Antibody Fv designs against the bacterial phosphate regulon regulator PhoB

The starting design was an antibody Fv that sat across helices and loops of PhoB, mostly through its heavy chain. Binding calls and structures here all came from prediction, and none was measured. Numbering runs sequentially along each chain, not by an antibody scheme.

Target: MRLRGEPVELTPREFDLLYWFARHPGEVFSRLSLLDRVWGYQHEGYEHTVNTHINRLRIKIERDPAEPEIILTVWGKGYKFATEKTESTP

Starting design: VH: QVQLQQPGAELVKPGASVKLSCKASGYTFTDYWMHWVKQRPGRGLEWIGRILPYKGLTKYNEKFKSKATLTVDKPSSTAYMQLSSLTSEDSAVYYCARATGEDPRLLDYWGQGTTVTVSS VL: QAVVTQESALTTSPGETVTLTCRSSTGAITEDSNMNWVQEKPDHLFTGLIGGTSVRLPGVPARFSGSLIGNKAALTITGAQTEDEAIYFCALSSGGVRVFGGGTKLTVL

Computed backbone of the complex, before any changes:
Amino acid sequence: MRLRGEPVELTPREFDLLYWFARHPGEVFSRLSLLDRVWGYQHEGYEHTVNTHINRLRIKIERDPAEPEIILTVWGKGYKFATEKTESTP
Amino acid sequence: QVQLQQPGAELVKPGASVKLSCKASGYTFTDYWMHWVKQRPGRGLEWIGRILPYKGLTKYNEKFKSKATLTVDKPSSTAYMQLSSLTSEDSAVYYCARATGEDPRLLDYWGQGTTVTVSS
Amino acid sequence: QAVVTQESALTTSPGETVTLTCRSSTGAITEDSNMNWVQEKPDHLFTGLIGGTSVRLPGVPARFSGSLIGNKAALTITGAQTEDEAIYFCALSSGGVRVFGGGTKLTVL
Repeated sequence: MRLRGEPVELTPREFDLLYWFARHPGEVFSRLSLLDRVWGYQHEGYEHTVNTHINRLRIKIERDPAEPEIILTVWGKGYKFATEKTESTP
Repeated sequence: QVQLQQPGAELVKPGASVKLSCKASGYTFTDYWMHWVKQRPGRGLEWIGRILPYKGLTKYNEKFKSKATLTVDKPSSTAYMQLSSLTSEDSAVYYCARATGEDPRLLDYWGQGTTVTVSS
Repeated sequence: QAVVTQESALTTSPGETVTLTCRSSTGAITEDSNMNWVQEKPDHLFTGLIGGTSVRLPGVPARFSGSLIGNKAALTITGAQTEDEAIYFCALSSGGVRVFGGGTKLTVL
């Protein structure tokens, strides 16, 4: 995968998470919803597992992982994919 | 219980360096951004920078880029800030503060601060 | 880089409603401003209060609420209590740097 012309290597789970978001721009997903939809119905993960993967994904795809512009936090609700970012990933 | 433990005070000479510690407990240290903030009496708060222990990733306020160095020791769950070439302007209370797991900019838990006094 | 402005001091009484404001020199504070509110009690006791513009952090009493009013962010304490005497800071990101307001000293008499 390439981002801003640079290769980016994602784990399978990081790719699944990014792919899910990219197909639903602007839609807010709770951590529990992301567990169900990305990890699957029978997952045994915790909501913190989502936070960990989001954090690691941001390290790989955000210009500044601590000032995200692609995978946004909607505090109190969950996460969303930014709707007006032209530097999208696959 | 999330806790960030800092020494209460450091007395240092002008021109010296000091390394301030922040011992974290009650959470997975590597998964949360750690921030450092300076407070001088009557002058509010200044953000110094942040570090993510997972990869040692740092970002500094440009004002502090030549003054402060942020590091971590993962095995001891301890964040460090070294202040170099100390002057009286560096006399302040210095806090470590953890960001939330969801938002790297929102500081939910703070240490009680280390009072650094630079005396001639 | 933004200058974040707050009232320097406000006085209220137990049971009263008081509103603290936060303004950015670079424009209106919006849901996209990535702001928050923190409280400093005596002896350097900092705690987070509001994440974003309006969401209370866990354990924060319901009397604290956050909102947007015009171009400003607001922190409202409905039914202030004597233990609410503290300094309240807002913060936001500007140019990749976290910027704090000057803080509002709230006195409850």

Heavy CDR-H1 and CDR-H2 lay along the target helix running from H48 to I59. Heavy R50, K59 and R105 faced the target's acidic loop at D64 and E67. In CDR-H3, heavy E102 formed a salt bridge with target R31, while heavy T100 and L106 and light V55 and L57 gathered around target W75.

The first mutant carried light G to R at position 51 and, modelled with the target, seemed a far weaker binder. This framework glycine had only grazed target W75, and with arginine no reliable binding arrangement emerged. There was probably too little room for a long, charged side chain.

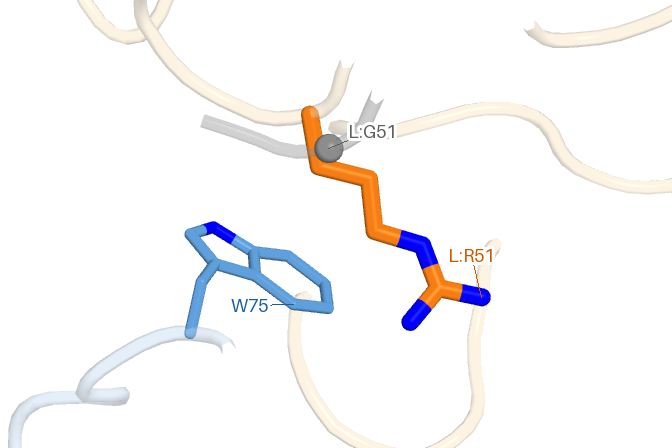
Light G to R at position 51 near target W75, with the old side chain gray, the new one orange and target residues blue. These views use one predicted model apiece and draw its polar contacts as dashes; the discussion ignores those that don't recur across predictions.

A mutant with heavy Y to V at position 32 and Y to S at position 54 was predicted to bind more weakly than the running best. Heavy Y32 had hydrogen-bonded to and rested against target H48, and heavy Y54 had covered target R56 and I59. Neither smaller replacement kept a steady contact, and heavy D31 lost H48 too. The rings likely supplied needed reach, though their shares could not be separated.

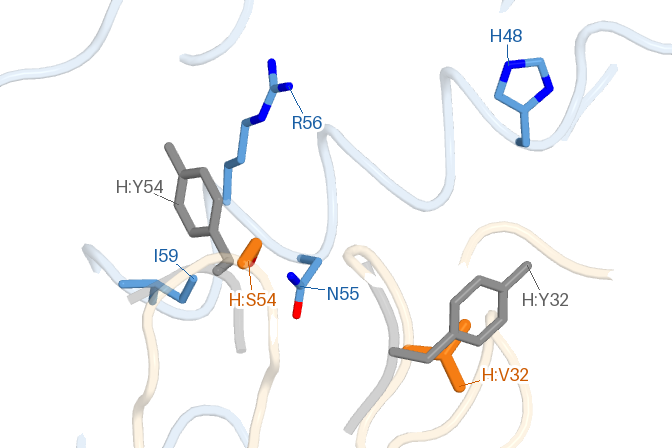
Heavy Y to V at position 32 and Y to S at position 54, with target H48, N55, R56 and I59.

With heavy L to K at position 57 and R to A at position 105, predicted engagement of the target waned sharply. The lysine lay against target P65, leaving I59, the leucine's nonpolar partner. The alanine gave up the arginine's salt bridge to target E67 and only brushed A66. Either loss could have mattered.

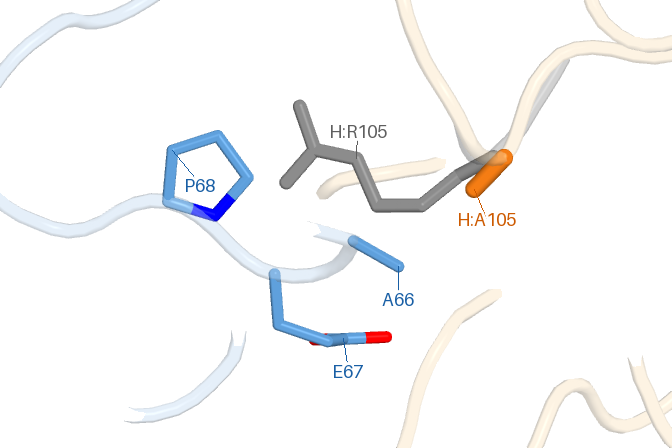
Heavy R to A at position 105, with target A66, E67 and P68.

Once the binder acquired heavy D to R at position 31 and D to S at position 103, the complex was expected to be much less stable. Heavy D31 had hydrogen-bonded to target H48 and T52, and heavy D103 had leaned on target T73. The mutant could not be placed with confidence. Reversing a charge near target R56 was a plausible cause, but was not tested alone.

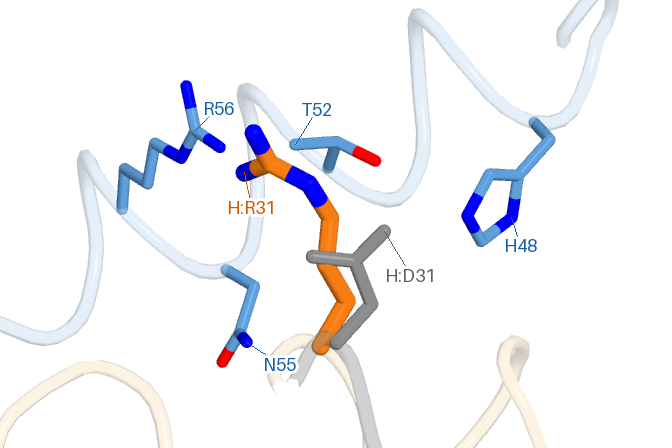
Heavy D to R at position 31, laid onto the earlier design's pose, with target H48, T52, N55 and R56.

The mutant combining heavy W to I at position 33 and G to D at position 101 appeared, in the model, a far weaker binder. The tryptophan had spanned target P65 and A66, whereas isoleucine reached only A66. The aspartate pressed against target N51, which glycine had scarcely met, and heavy D31 and Y32 lost contacts with target H48.

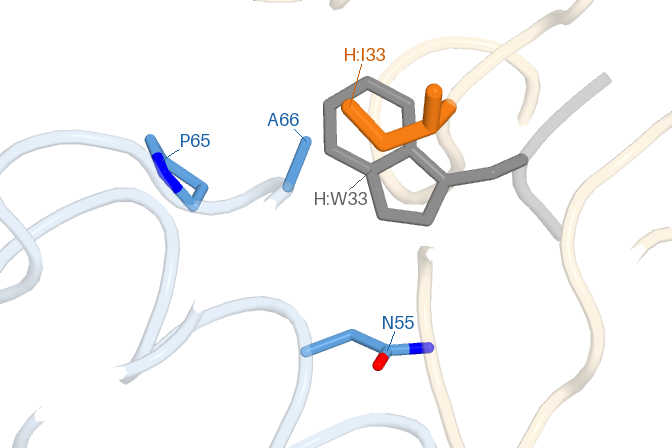
Heavy W to I at position 33, with target N55, P65 and A66.

Heavy G to R at position 101, on its own, gave a much weaker predicted binder than the running best. The arginine met target N51 and hydrogen-bonded to T52, yet the same CDR-H1 contacts with target H48 disappeared. A side chain here seemed to gain its contacts at the neighboring loop's expense.

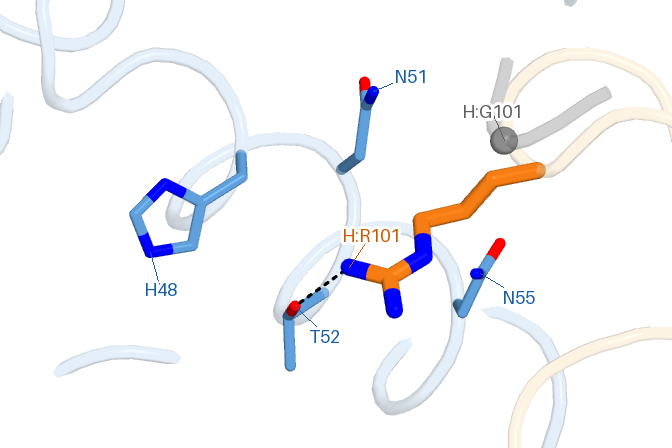
Heavy G to R at position 101, with target H48, N51, T52 and N55.

With heavy L to I at position 57 and light L to M at position 57, predicted engagement intensified. The heavy residue still lay against target I59 and the light one against target W75. Both sites stayed hydrophobic, but the contacts did not explain the gain or show which change supplied it. This mutant became the running best.

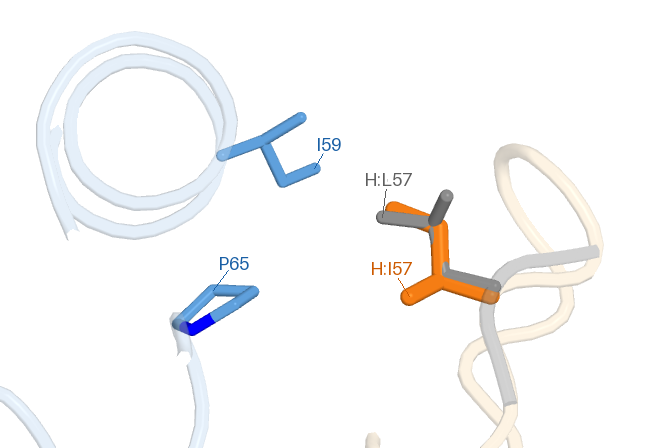
Heavy L to I at position 57, with target I59 and P65.

Given heavy E to L at position 102, the complex was expected to be far less stable. Leucine still touched target R31, W75 and Y79, but lost the salt bridge to R31, the contact with N51 and a backbone hydrogen bond to R58. Nonpolar bulk apparently could not replace the charge pairing.

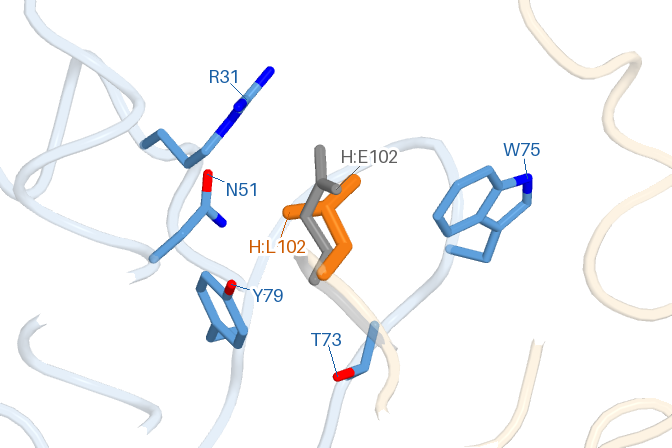
Heavy E to L at position 102, with target R31, N51, T73, W75 and Y79.

The mutant with heavy R to N at position 50 seemed a stronger binder when modelled. The arginine's salt bridge to target D64 vanished, and asparagine only skimmed A66. However, heavy K59 now lay against target D64, and heavy P104 reached target P68. Removing a bulky cation near heavy K59 may have let these neighbors settle. The change was carried forward into a new running best.

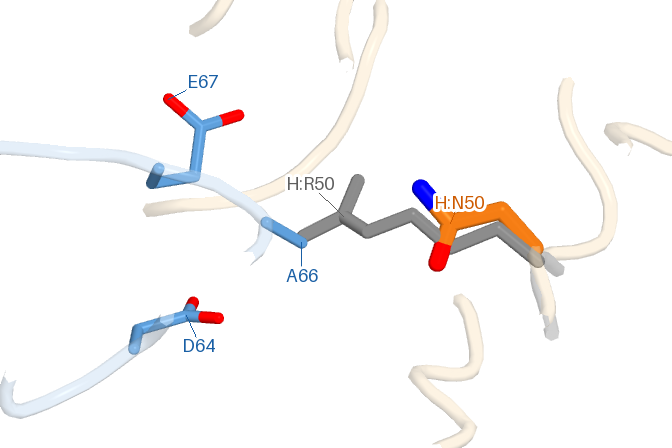
Heavy R to N at position 50, with target D64, A66 and E67.

Heavy N to M at position 50 with D to N at position 103 was predicted to bind far more weakly than the running best. Methionine made fuller contact with target A66, and asparagine kept the aspartate's contact with target T73. Heavy K59 gained a salt bridge to target E67, while light S93 lost its hydrogen bond there. Renewed bulk at 50 or lost charge at 103 might have been responsible.

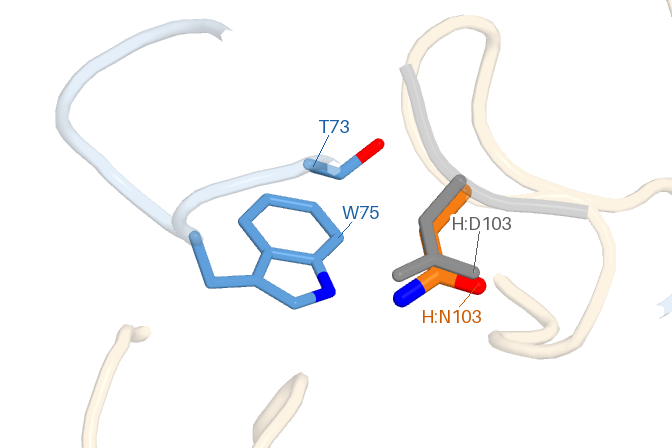
Heavy D to N at position 103, with target T73 and W75.

With heavy T to Y at position 100 and D to L at position 103, modelled engagement fell steeply. The original residues had rested against target W75 and T73 respectively, and the mutant had no dependable placement. Crowding by the tyrosine or loss of the acid could each have disturbed CDR-H3.

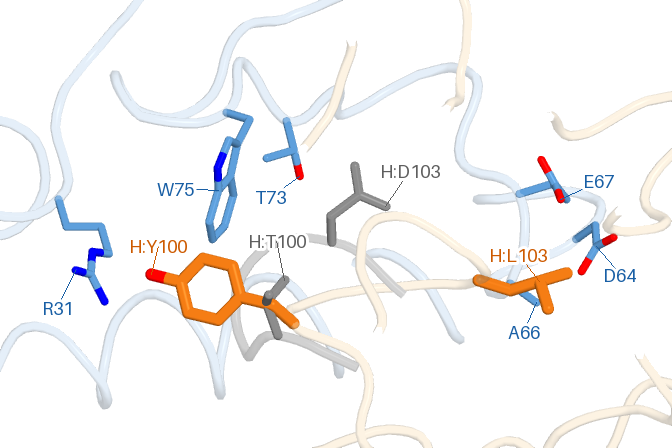
Heavy T to Y at position 100 and D to L at position 103, laid onto the earlier design's pose, with target R31, T73 and W75.

If the binder took heavy Y to T at position 32, the complex was expected to be less stable. Threonine did not hold the ring's contact with target H48, and heavy E102 slipped from target N51. Like valine earlier, it was probably too short.

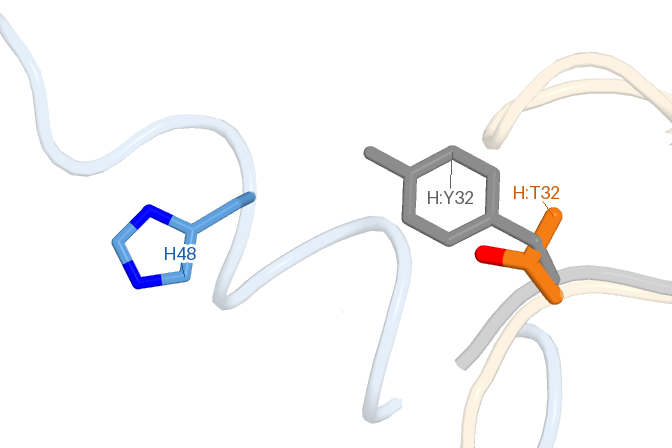
Heavy Y to T at position 32, with target H48.

The mutant bearing heavy P to V at position 104 and light G to S at position 52 looked a much weaker binder in the model. Valine kept the proline's contact with target A66 but not P68, and serine pressed on target W75, which glycine had only brushed. Heavy E102 lost its backbone hydrogen bond to target R58. Lost proline rigidity or crowding at W75 may have shifted the loop.

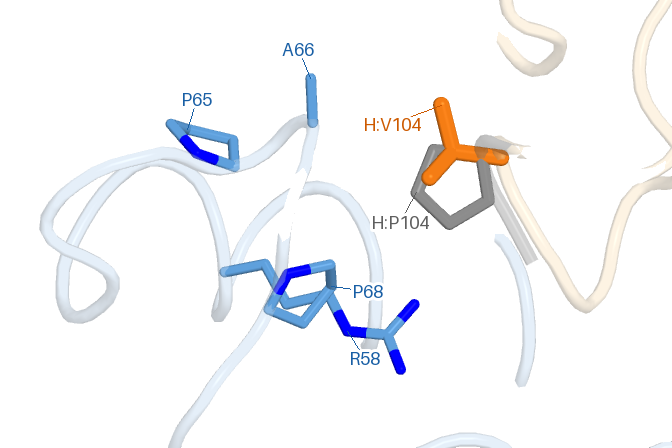
Heavy P to V at position 104, with target R58, P65, A66 and P68.

Heavy E to F at position 102 with R to N at position 105 made a far weaker predicted binder than the running best. Phenylalanine preserved the backbone hydrogen bonds and most of the packing, and asparagine hydrogen-bonded to target E67 and the A66 backbone. The salt bridges to target R31 and E67 were gone, however, again suggesting that charge mattered.

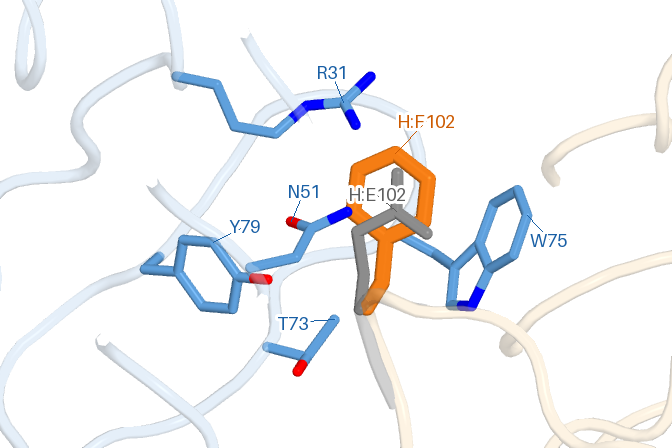
Heavy E to F at position 102, with target R31, N51, T73, W75 and Y79.

With heavy I to T at position 57 and R to H at position 105, predicted engagement waned. Threonine only skimmed target I59, where isoleucine had sat firmly. Histidine stayed against target E67 and hydrogen-bonded to it and to the A66 backbone, but formed no salt bridge. Both changes plausibly contributed.

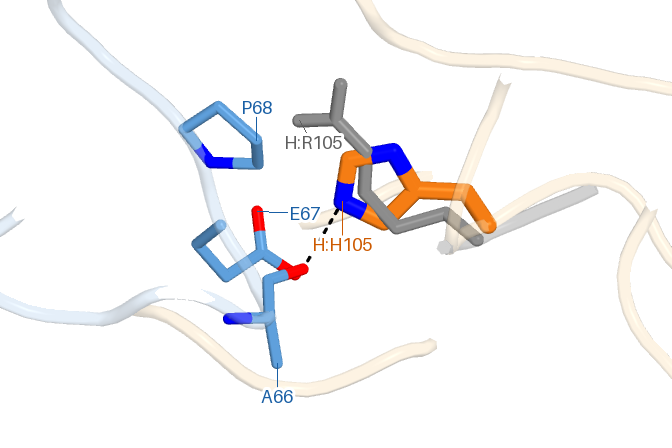
Heavy R to H at position 105, with target A66, E67 and P68.

On acquiring heavy I to V at position 57 and G to P at position 101, the binder was expected to form a less stable complex. The shorter valine lost target I59. Proline met target N51 more fully than glycine had, while heavy E102 lost that contact, so a gain at 101 again came with a loss nearby.

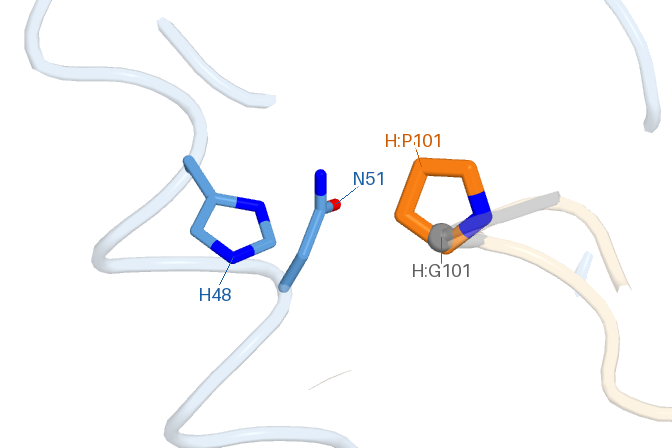
Heavy G to P at position 101, with target H48 and N51.

The mutant with heavy I to L at position 57 seemed about the same as a binder when modelled, and the running best stayed. Leucine lay against target P65 instead of I59, apparently a fair trade. This hinted that the earlier paired gain owed something to light M57, although heavy position 50 had changed in between.

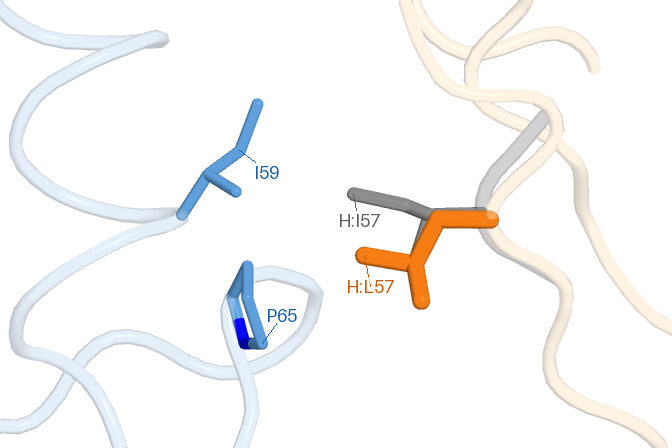
Heavy I to L at position 57, with target I59 and P65.

The best design overall therefore carried heavy R to N at position 50, heavy L to I at position 57 and light L to M at position 57. It was predicted to bind better than the start, with a confidently modelled interface, though light M57 was no longer among the clear contacts.

Final design: VH: QVQLQQPGAELVKPGASVKLSCKASGYTFTDYWMHWVKQRPGRGLEWIGNILPYKGITKYNEKFKSKATLTVDKPSSTAYMQLSSLTSEDSAVYYCARATGEDPRLLDYWGQGTTVTVSS VL: QAVVTQESALTTSPGETVTLTCRSSTGAITEDSNMNWVQEKPDHLFTGLIGGTSVRMPGVPARFSGSLIGNKAALTITGAQTEDEAIYFCALSSGGVRVFGGGTKLTVL

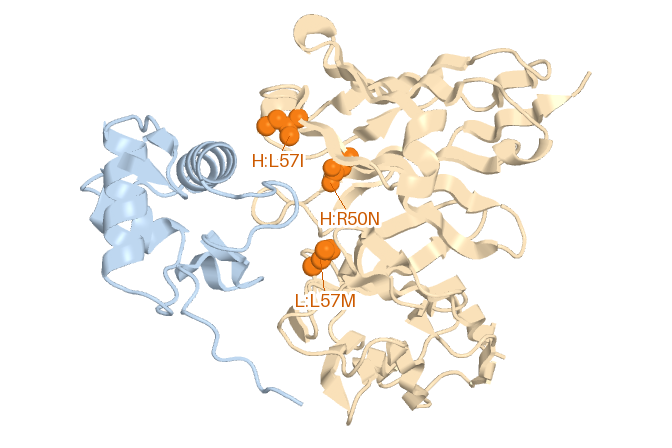
The whole final complex, with the target pale blue, the binder pale orange and side chains that differ from the start as orange spheres.

For this target, the predictions favored an acid at heavy 102 against target R31, a ring at heavy 32 against target H48, and isoleucine or leucine at heavy 57 near target I59 and P65. They preferred asparagine to arginine at heavy 50, with heavy K59 left to pair with target D64. On the weaker evidence of paired changes, they favored keeping heavy R105 for target E67, the acids at heavy 31 and 103, the aromatics at heavy 33 and 54, heavy T100 and P104, and light G52. They disfavored adding side chains at heavy G101 or a large one at light G51, and trading the salt bridges of CDR-H3 for neutral contacts.